# Editing a minibinder against a lipocalin-like protein

The target is a lipocalin-like domain-containing protein from Methylobacterium, possibly a single domain of it. The site lies mostly on its strands and neighboring loops, and mixes nonpolar, polar and charged side chains.

Target sequence: MRGLVAILAIGFGLPAAQALEADAVVGTWRLVTATRKIVETGEVIDAYGGPKPNGWITYGRDGRMMVVCAFEGRARPAANDTMSDADRIHLHKTFFAYAGTYQFDADRVTHTIDTSWNEAWTGTSQVRHVEQRGRQLIYTTTPFKFNVDGKLSIITLIWEKYP

The binder has 71 residues, with two helices joined by a loop facing the target.

Starting sequence: NVFDKVDYSKAKNPEEELDILLKFIVKQLKKLEKKNGKLPFDEFGSDMEAYAKFMQAMDEAYDKQLRKVLS

Backbone model:
């Protein structure tokens, strides 16, 4: 993934990857980009509805994490009006939020989820490959079937330390 | 492990090896779905044993090849 993410690197060679340090990740991070590689075609597109999804992840000293992300392009229902079932489905599919505990090691983070917007995720764990580049964390999934269209995908997320 | 049989001999570098593996993964997933029907699995796995075993083997193979790219 560092090679996959290092397209952002400045021209003369890739900087060496740094081992991930647990204290360095404590705090709040803002989602900068999320891209999806569709494995079968090699096509790379915005993963979360557009180039400007709104996402936040927080890692606490107490060992807990929380993340929320709203995809770009979410329909805004009228205030106090009834939402259609289709509106509810769309809004559920274009958002995620979960919390749990976390553990970092040299090139991975494990999130153990105990609270989730999608109950199917509660009680599960996820692992991300992780690289820290200065004030950025670069996360990469392993291949999985993307929930919108079922195509095998790899997602790369870039988080930036906030403030 | 079906991924032990992947032929990397035409790859010129670790990135091309990873591309070969990814194409093999797509092909093997299609075979598995033809045999067992399309069942979703996501980043958290699958309840169906055949897909859970596939996911585990795939993740191990992908991690090994990704580490070569990153090294």
């Amino acid at each position: 993934m560092r090679g996959l993410v290092a397209i952002l690197a400045i021209g003369f060679g890739l900087p060496a990857a740094q081992a991930l340090e647990a204290d360095a990740v404590v705090g709040t991070w803002r989602l900068v980009t999320a891209t999806r590689k569709i494995v079968e075609t090699g096509e790379v597109i915005d993963a979360y509805g557009g180039p400007k999804p709104n996402g936040w992840i927080t890692y606490g000293r107490d060992g807990r994490m929380m993340v929320v992300c709203a995809f770009e392009g979410r329909a805004r229902p009228a205030a106090n009006d009834t939402m259609s079932d289709a509106d509810r489905i769309h809004l559920h599919k274009t958002f995620f939020a979960y919390a749990g505990t976390y553990q970092f090691d040299a090139d991975r983070v494990t999130h153990t989820i105990d609270t989730s917007w999608n109950e199917a995720w509660t009680g599960t764990s996820q692992v991300r490959h992780v690289e820290q580049r200065g004030r950025q964390l670069i996360y990469t999934t392993t291949p999985f079937k993307f929930n919108v269209d079922g195509k095998l995908s790899i997602i790369t997320l870039i988080w930036e330390k906030y403030p | 492990n079906v991924f032990d049989k992947v032929d990397y001999s035409k790859a010129k570098n670790p990135e091309e090896e990873l591309d070969i593996l990814l194409k093999f993964i797509v092909k093997q997933l299609k075979k598995l779905e033809k045999k067992n029907g399309k069942l979703p699995f996501d980043e958290f796995g699958s309840d169906m044993e055949a897909y859970a075993k596939f996911m585990q083997a795939m993740d191990e193979a992908y991690d090994k090849q990704l580490r070569k790219v990153l090294s």

All structures and binding effects here are computed, not measured. Each trial edits the baseline, meaning the best design so far.

## The helices and their connecting loop

Binder Met48 has no steady target contact, while Asp63 forms a salt bridge with target Arg108 and a hydrogen bond with target His129. What happens to binding with M48N and D63E? Predicted binding increases, and both edits enter the baseline. Asn48 makes no steady contact, Glu63 rests against target Thr142 instead, and binder Leu39 gains a backbone hydrogen bond to target Lys145. That bond may help, but neither edit can be credited alone.

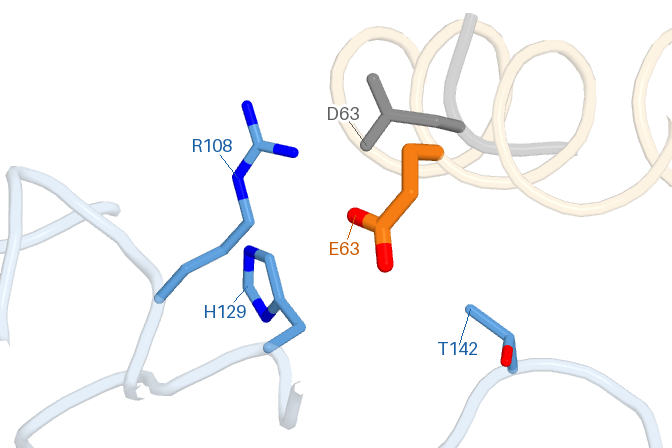
D63E beside target Arg108, His129 and Thr142, with the old side chain gray, the new one orange and target residues blue. Only one of the repeated predictions is pictured each time, with dashes for its possible hydrogen bonds; only those that persist from model to model count as bonds in the text.

Binder Leu22 touches target Val39, and binder Phe41 lies against target Phe144, Lys145 and Leu152, bonding backbone to backbone with Lys145. Will the L22I, F41I variant bind worse? Yes, it is predicted to bind far worse, and the baseline stays. The variant cannot be placed reliably on the target. Isoleucine branches close to the backbone and may fit poorly at either position.

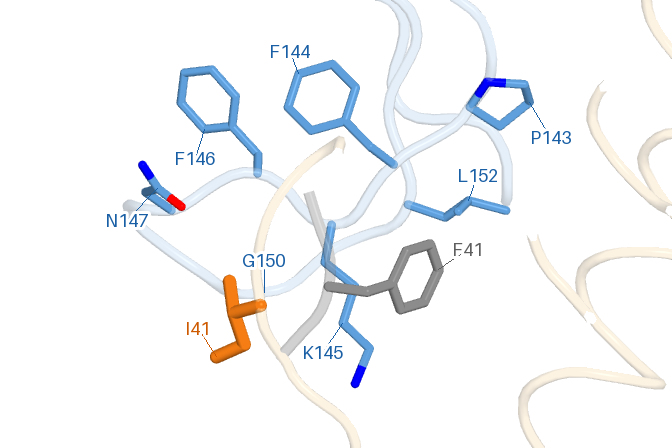
F41I laid onto the earlier pose, near target Phe144, Lys145 and Leu152.

Binder Val26 meets target Val39 and Glu40, Phe41 sits by target Lys145, and binder Val69 has no steady partner. How do V26H, F41Y and V69F change binding? They leave predicted binding about as is and are not kept. His26 retains only Glu40, which loses its salt bridge to binder Lys30. Tyr41 loses the backbone bond but touches target Lys145, Asn147, Asp149 and Gly150, while Phe69 reaches target Val5. Gains and losses may cancel.

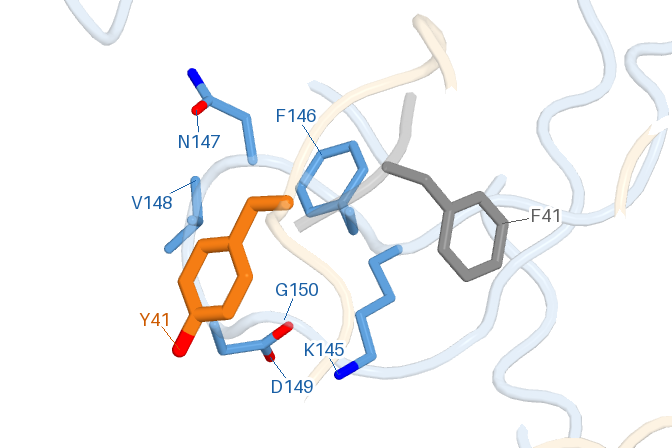
F41Y with the old binder laid onto the new pose, near target Lys145, Asn147, Asp149 and Gly150.

In the binder's first helix, Val26 contacts target Val39 and Glu40, and Leu29 contacts target Leu152. Does V26M with L29P weaken or strengthen the association? It greatly weakens the modelled association, so the pair is dropped. No dependable pose emerges. Proline, which cannot donate a helical hydrogen bond, is the likelier culprit, though it is not tested alone.

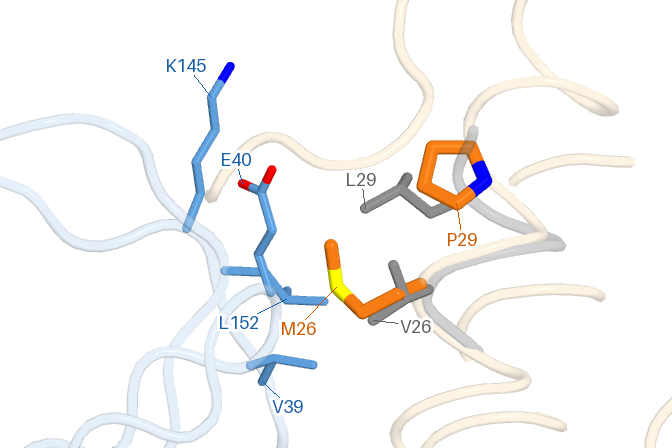
V26M and L29P near target Val39, Glu40, Lys145 and Leu152.

Phe44 in the binder's loop lies against target Ala120, Trp121 and Thr124. If F44N were made, would binding suffer? No, it is expected to hold steady, and the baseline is unchanged. Asn44 still touches Trp121 and adds a hydrogen bond to Thr124, while binder Asp42 also meets Trp121. These contacts may compensate for the missing ring.

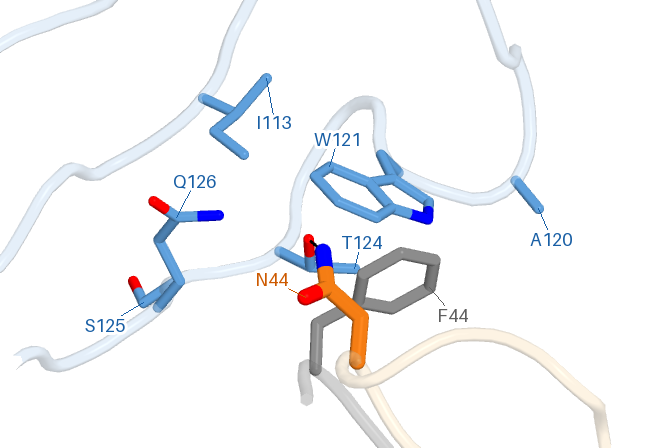
F44N among target Ala120, Trp121, Thr124 and Gln126.

Binder Phe41 contacts target Phe144, Lys145 and Leu152. At the binder's tail, Leu70 grazes target His129 and Glu131, and Ser71 has no steady contact. What follows from F41L, L70W and S71L? Predicted binding stays put, as does the baseline. Trp70 spreads over target His129, Val130, Glu131 and Thr140, but Leu41 touches only Lys145, and the loop's backbone bonds to it disappear. Better tail packing may offset a looser loop.

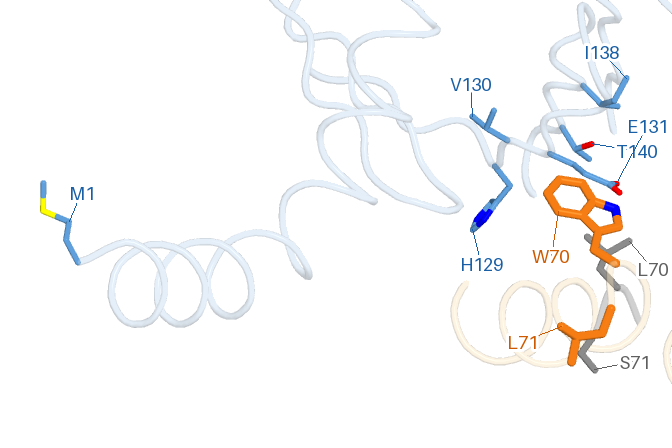
L70W and S71L with target His129, Val130, Glu131 and Thr140.

Binder Leu22 rests on target Val39, Phe41 lies by target Lys145, and Leu70 skims target His129 and Glu131. Is the L22I, F41I, L70N variant going to bind worse? Yes, far worse by prediction, and it is discarded. Again there is no reliable pose. The isoleucine pair fares as badly without L70N, so little can be inferred about Asn70.

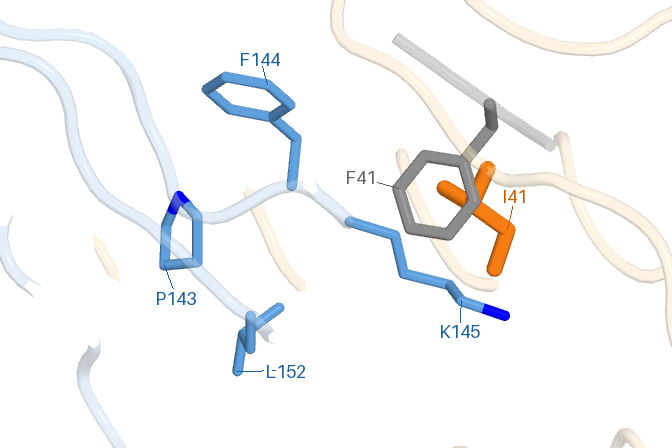
F41I beside target Pro143, Phe144, Lys145 and Leu152.

Binder Leu39 and Phe41 both make backbone hydrogen bonds to target Lys145, whereas binder Ala57 has no steady contact. What do L39I, F41M and A57E do to binding? They boost predicted binding and join the baseline. Both bonds persist, Met41 lies against target Phe144 and Lys145, and binder Ile25 gains contact with target Leu152. Glu57 finds no steady partner. Flexible methionine may settle better than a rigid ring, although this trial does not separate the edits.

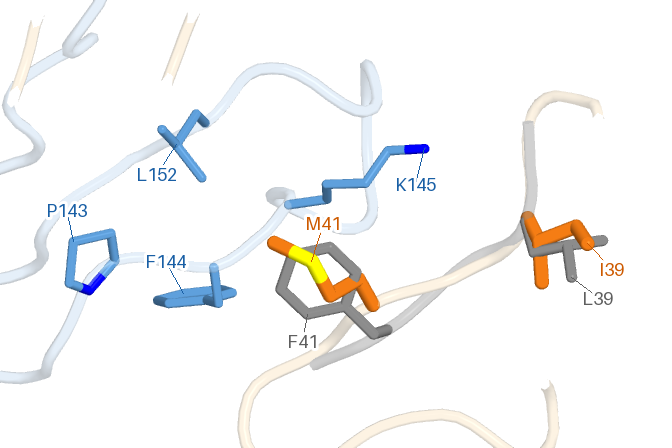
F41M and L39I beside target Pro143, Phe144, Lys145 and Leu152.

## Charged pairs and nonpolar patches

Binder Glu43 pairs with target Arg128 and touches Phe144, while binder Phe44 covers target Ile113, Trp121, Thr124 and Gln126. Do E43W and F44T weaken or strengthen the association? They are predicted to weaken it and are left out. The pose shifts, Trp43 has no steady contact, and Thr44 hydrogen-bonds to Trp121. Losing the salt bridge plausibly costs more than the new bond returns.

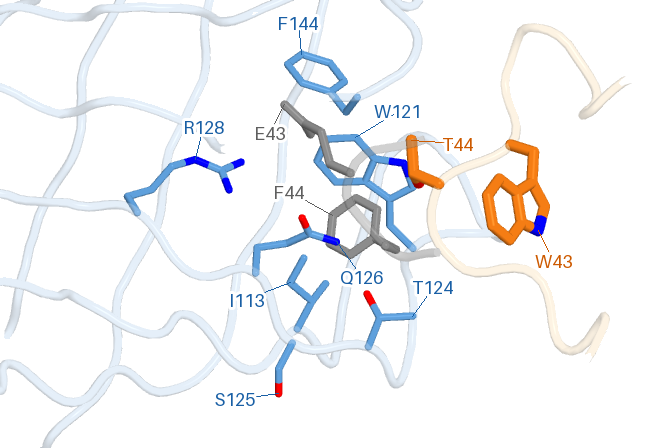
F44T and E43W near target Trp121, Gln126, Arg128 and Phe144.

Binder Tyr62 sits on target Thr142, Pro143 and Ile154, while binder Lys38 and Leu66 only brush target Lys145 and Leu4, respectively. Would binding suffer with K38Q, Y62T and L66F? No, computed binding holds steady, and the baseline stands. Gln38 remains peripheral, Thr62 loses Ile154, and Phe66 reaches target His129 and Thr140 through Thr142. A ring gained along the helix may balance the ring removed.

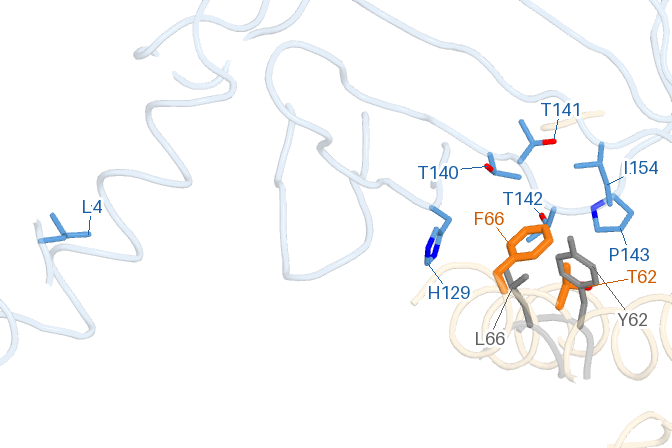
L66F and Y62T near target His129, Thr140, Thr142, Pro143 and Ile154.

Binder Lys30 pairs with target Glu40, Leu66 grazes target Leu4, and Arg67 sits near the like charge of target Arg108. Suppose K30R, L66M and R67M are introduced: what happens? Predicted binding decreases, so none is kept. Arg30 preserves the salt bridge, Met66 has no steady contact, and Met67 touches target Asp107. Binder Val26 loses target Val39, which may outweigh any relief from charge repulsion.

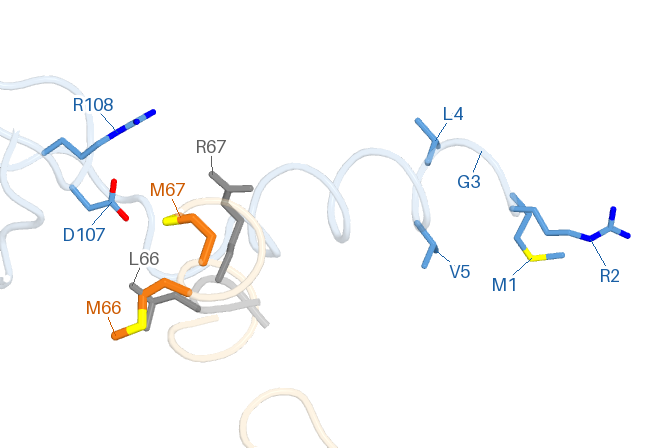
L66M and R67M near target Leu4, Asp107 and Arg108.

Binder Leu22 contacts target Val39, and Ile39 makes a backbone bond to target Lys145. Will the L22I, I39L variant bind worse? Yes, modelled binding is far worse, and the baseline remains. Both edited positions keep their contacts, yet binder Ile25, Val26 and Leu29 lose target Leu152, Val39 and Lys145, respectively. Since earlier baselines tolerate Leu39 and every L22I variant fares badly, isoleucine at 22 probably disturbs how the first helix sits.

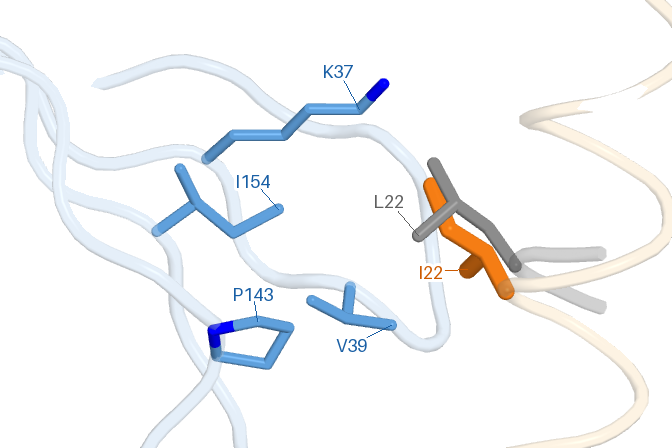
L22I near target Lys37, Val39, Pro143 and Ile154.

Binder Met41 lies on target Phe144 and Lys145, Tyr62 on target Thr142, Pro143 and Ile154, and Leu70 on target His129. How do M41E, Y62V and L70Q alter binding? They sharply erode predicted binding and are set aside. In a shifted pose, Glu41 hardly reaches Lys145 and Val62 loses Ile154, though Gln70 hydrogen-bonds to His129. Lost nonpolar packing is a likely cause, and the opposite charges of Glu41 and Lys145 yield no salt bridge.

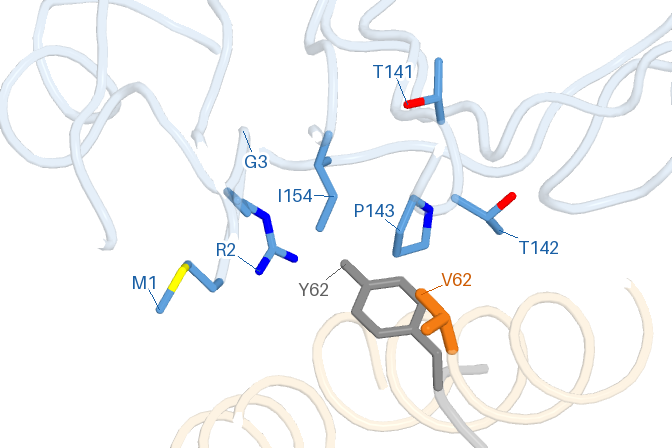
Y62V beside target Thr142, Pro143 and Ile154.

Binder Glu33 forms a salt bridge with target Lys145, and binder Lys64 has no steady contact. Does E33R with K64N weaken or strengthen the association? It weakens the computed association, and neither edit is retained. Arg33 pairs with target Glu40 instead, the pose shifts, and binder Leu22, Ile25 and Leu29 lose packing contacts. The reversed charge may draw the helix out of position.

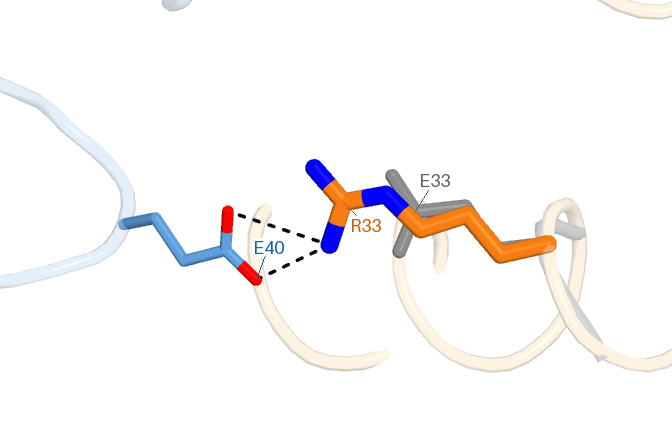
E33R with target Glu40, the old binder laid onto the new pose.

## The loop and second helix along the strands

Binder Glu43 pairs with target Arg128, Phe44 covers the patch around target Trp121, and Arg67 lies near target Arg108. If E43F, F44I and R67M were made, would binding suffer? Yes, it is predicted to suffer, so the baseline holds. Phe43 touches target Phe144, Ile44 meets target Thr124 and Gln126, and Met67 grazes target Leu4. The pose shifts, and losing both the salt bridge and binder Met41's backbone bond probably loosens the loop.

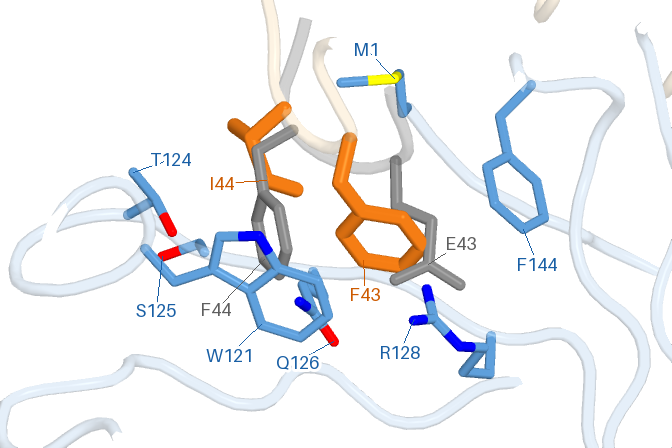
F44I and E43F near target Trp121, Thr124, Gln126, Arg128 and Phe144.

Binder Glu33 pairs with target Lys145, Asp59 hydrogen-bonds to target Thr142, and Leu70 touches target His129. What happens on introducing E33R, D59P and L70A? Predicted binding decreases steeply, and the edits are dropped. Without a trustworthy pose, contacts cannot explain the fall. A proline within the second helix may compound the charge reversal.

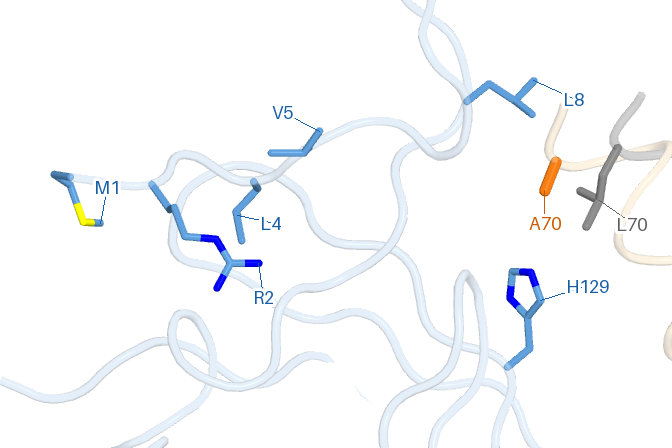
L70A near target Leu4, Val5, Leu8 and His129.

Binder Phe44 rests against target Ile113, Trp121, Thr124 and Gln126. Will F44N bind worse on this baseline? No, it is predicted to bind far better and becomes the baseline. Asn44 stays against Trp121 and hydrogen-bonds to both Thr124 and Gln126. Binder Asp42 gains a hydrogen bond to Trp121, and binder Glu43 also touches that ring. A small amide seems to suit this partly polar patch. The same edit is neutral before L39I, F41M and A57E, suggesting that those changes help position the loop for these bonds.

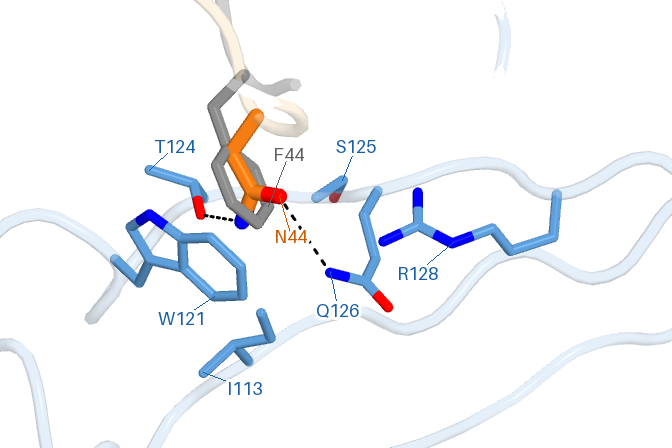
F44N among target Ile113, Trp121, Thr124 and Gln126.

Binder Met41 touches target Phe144 and Lys145 and bonds to the Lys145 backbone. How does M41F change binding? It severely erodes predicted binding, so methionine stays. Phe41 keeps the same partners and bond, so the contacts do not explain the loss. This single edit does isolate a preference for methionine in this setting, perhaps because its flexibility accommodates the rest of the loop.

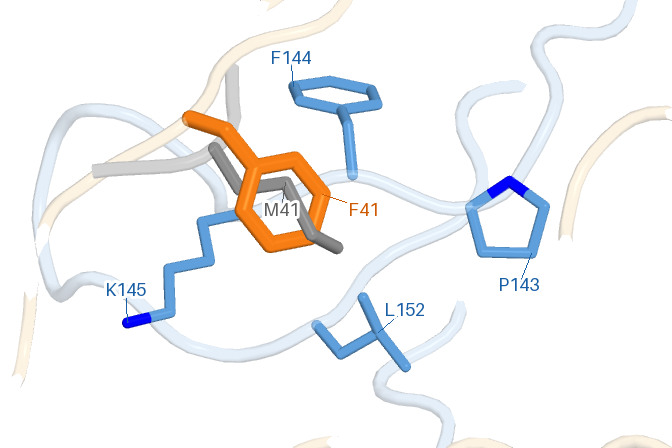
M41F beside target Pro143, Phe144, Lys145 and Leu152.

## The whole interface

The best design carries L39I, F41M, F44N, M48N, A57E and D63E. It is predicted to bind far better than the start, with a confidently modelled interface.

Final sequence: NVFDKVDYSKAKNPEEELDILLKFIVKQLKKLEKKNGKIPMDENGSDNEAYAKFMQEMDEAYEKQLRKVLS

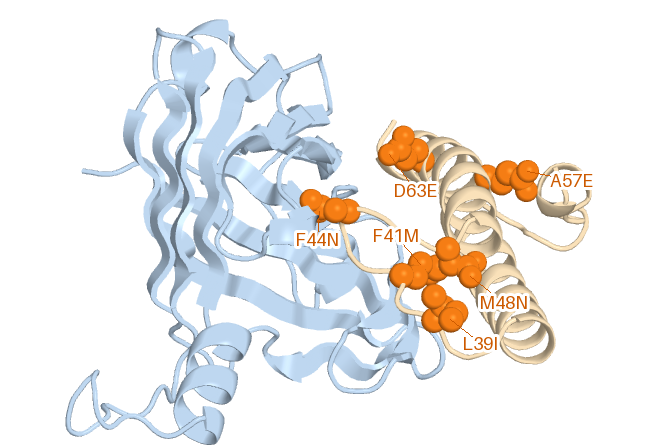
The final complex, with the target pale blue, the binder pale orange and side chains that differ from the start as orange spheres.

The predictions favor a first helix whose nonpolar Leu22, Ile25, Val26 and Leu29 cover target Val39 and Leu152, with a positive residue at binder position 30 facing target Glu40 and a negative one at 33 facing target Lys145. On the second helix, Met58, Asp59 and Tyr62 engage target Thr142 and Pro143, and binder Glu63 and Arg67 pair with target Arg108 and Asp107. Larger rings near the tail bring no net predicted gain in the combinations tried.

The clearest preferences lie in the binder's loop: backbone bonds from positions 39 and 41 to target Lys145, flexible methionine at 41, an acid at 43 for target Arg128 and, with those in place, asparagine at 44 for target Thr124 and Gln126. The predictions disfavor restoring phenylalanine at 41 in that loop. With less certainty, because they come alongside other edits, they also disfavor helical prolines, isoleucine at 22, charge reversal at 33, an acid at 41 and aromatic replacements at 43.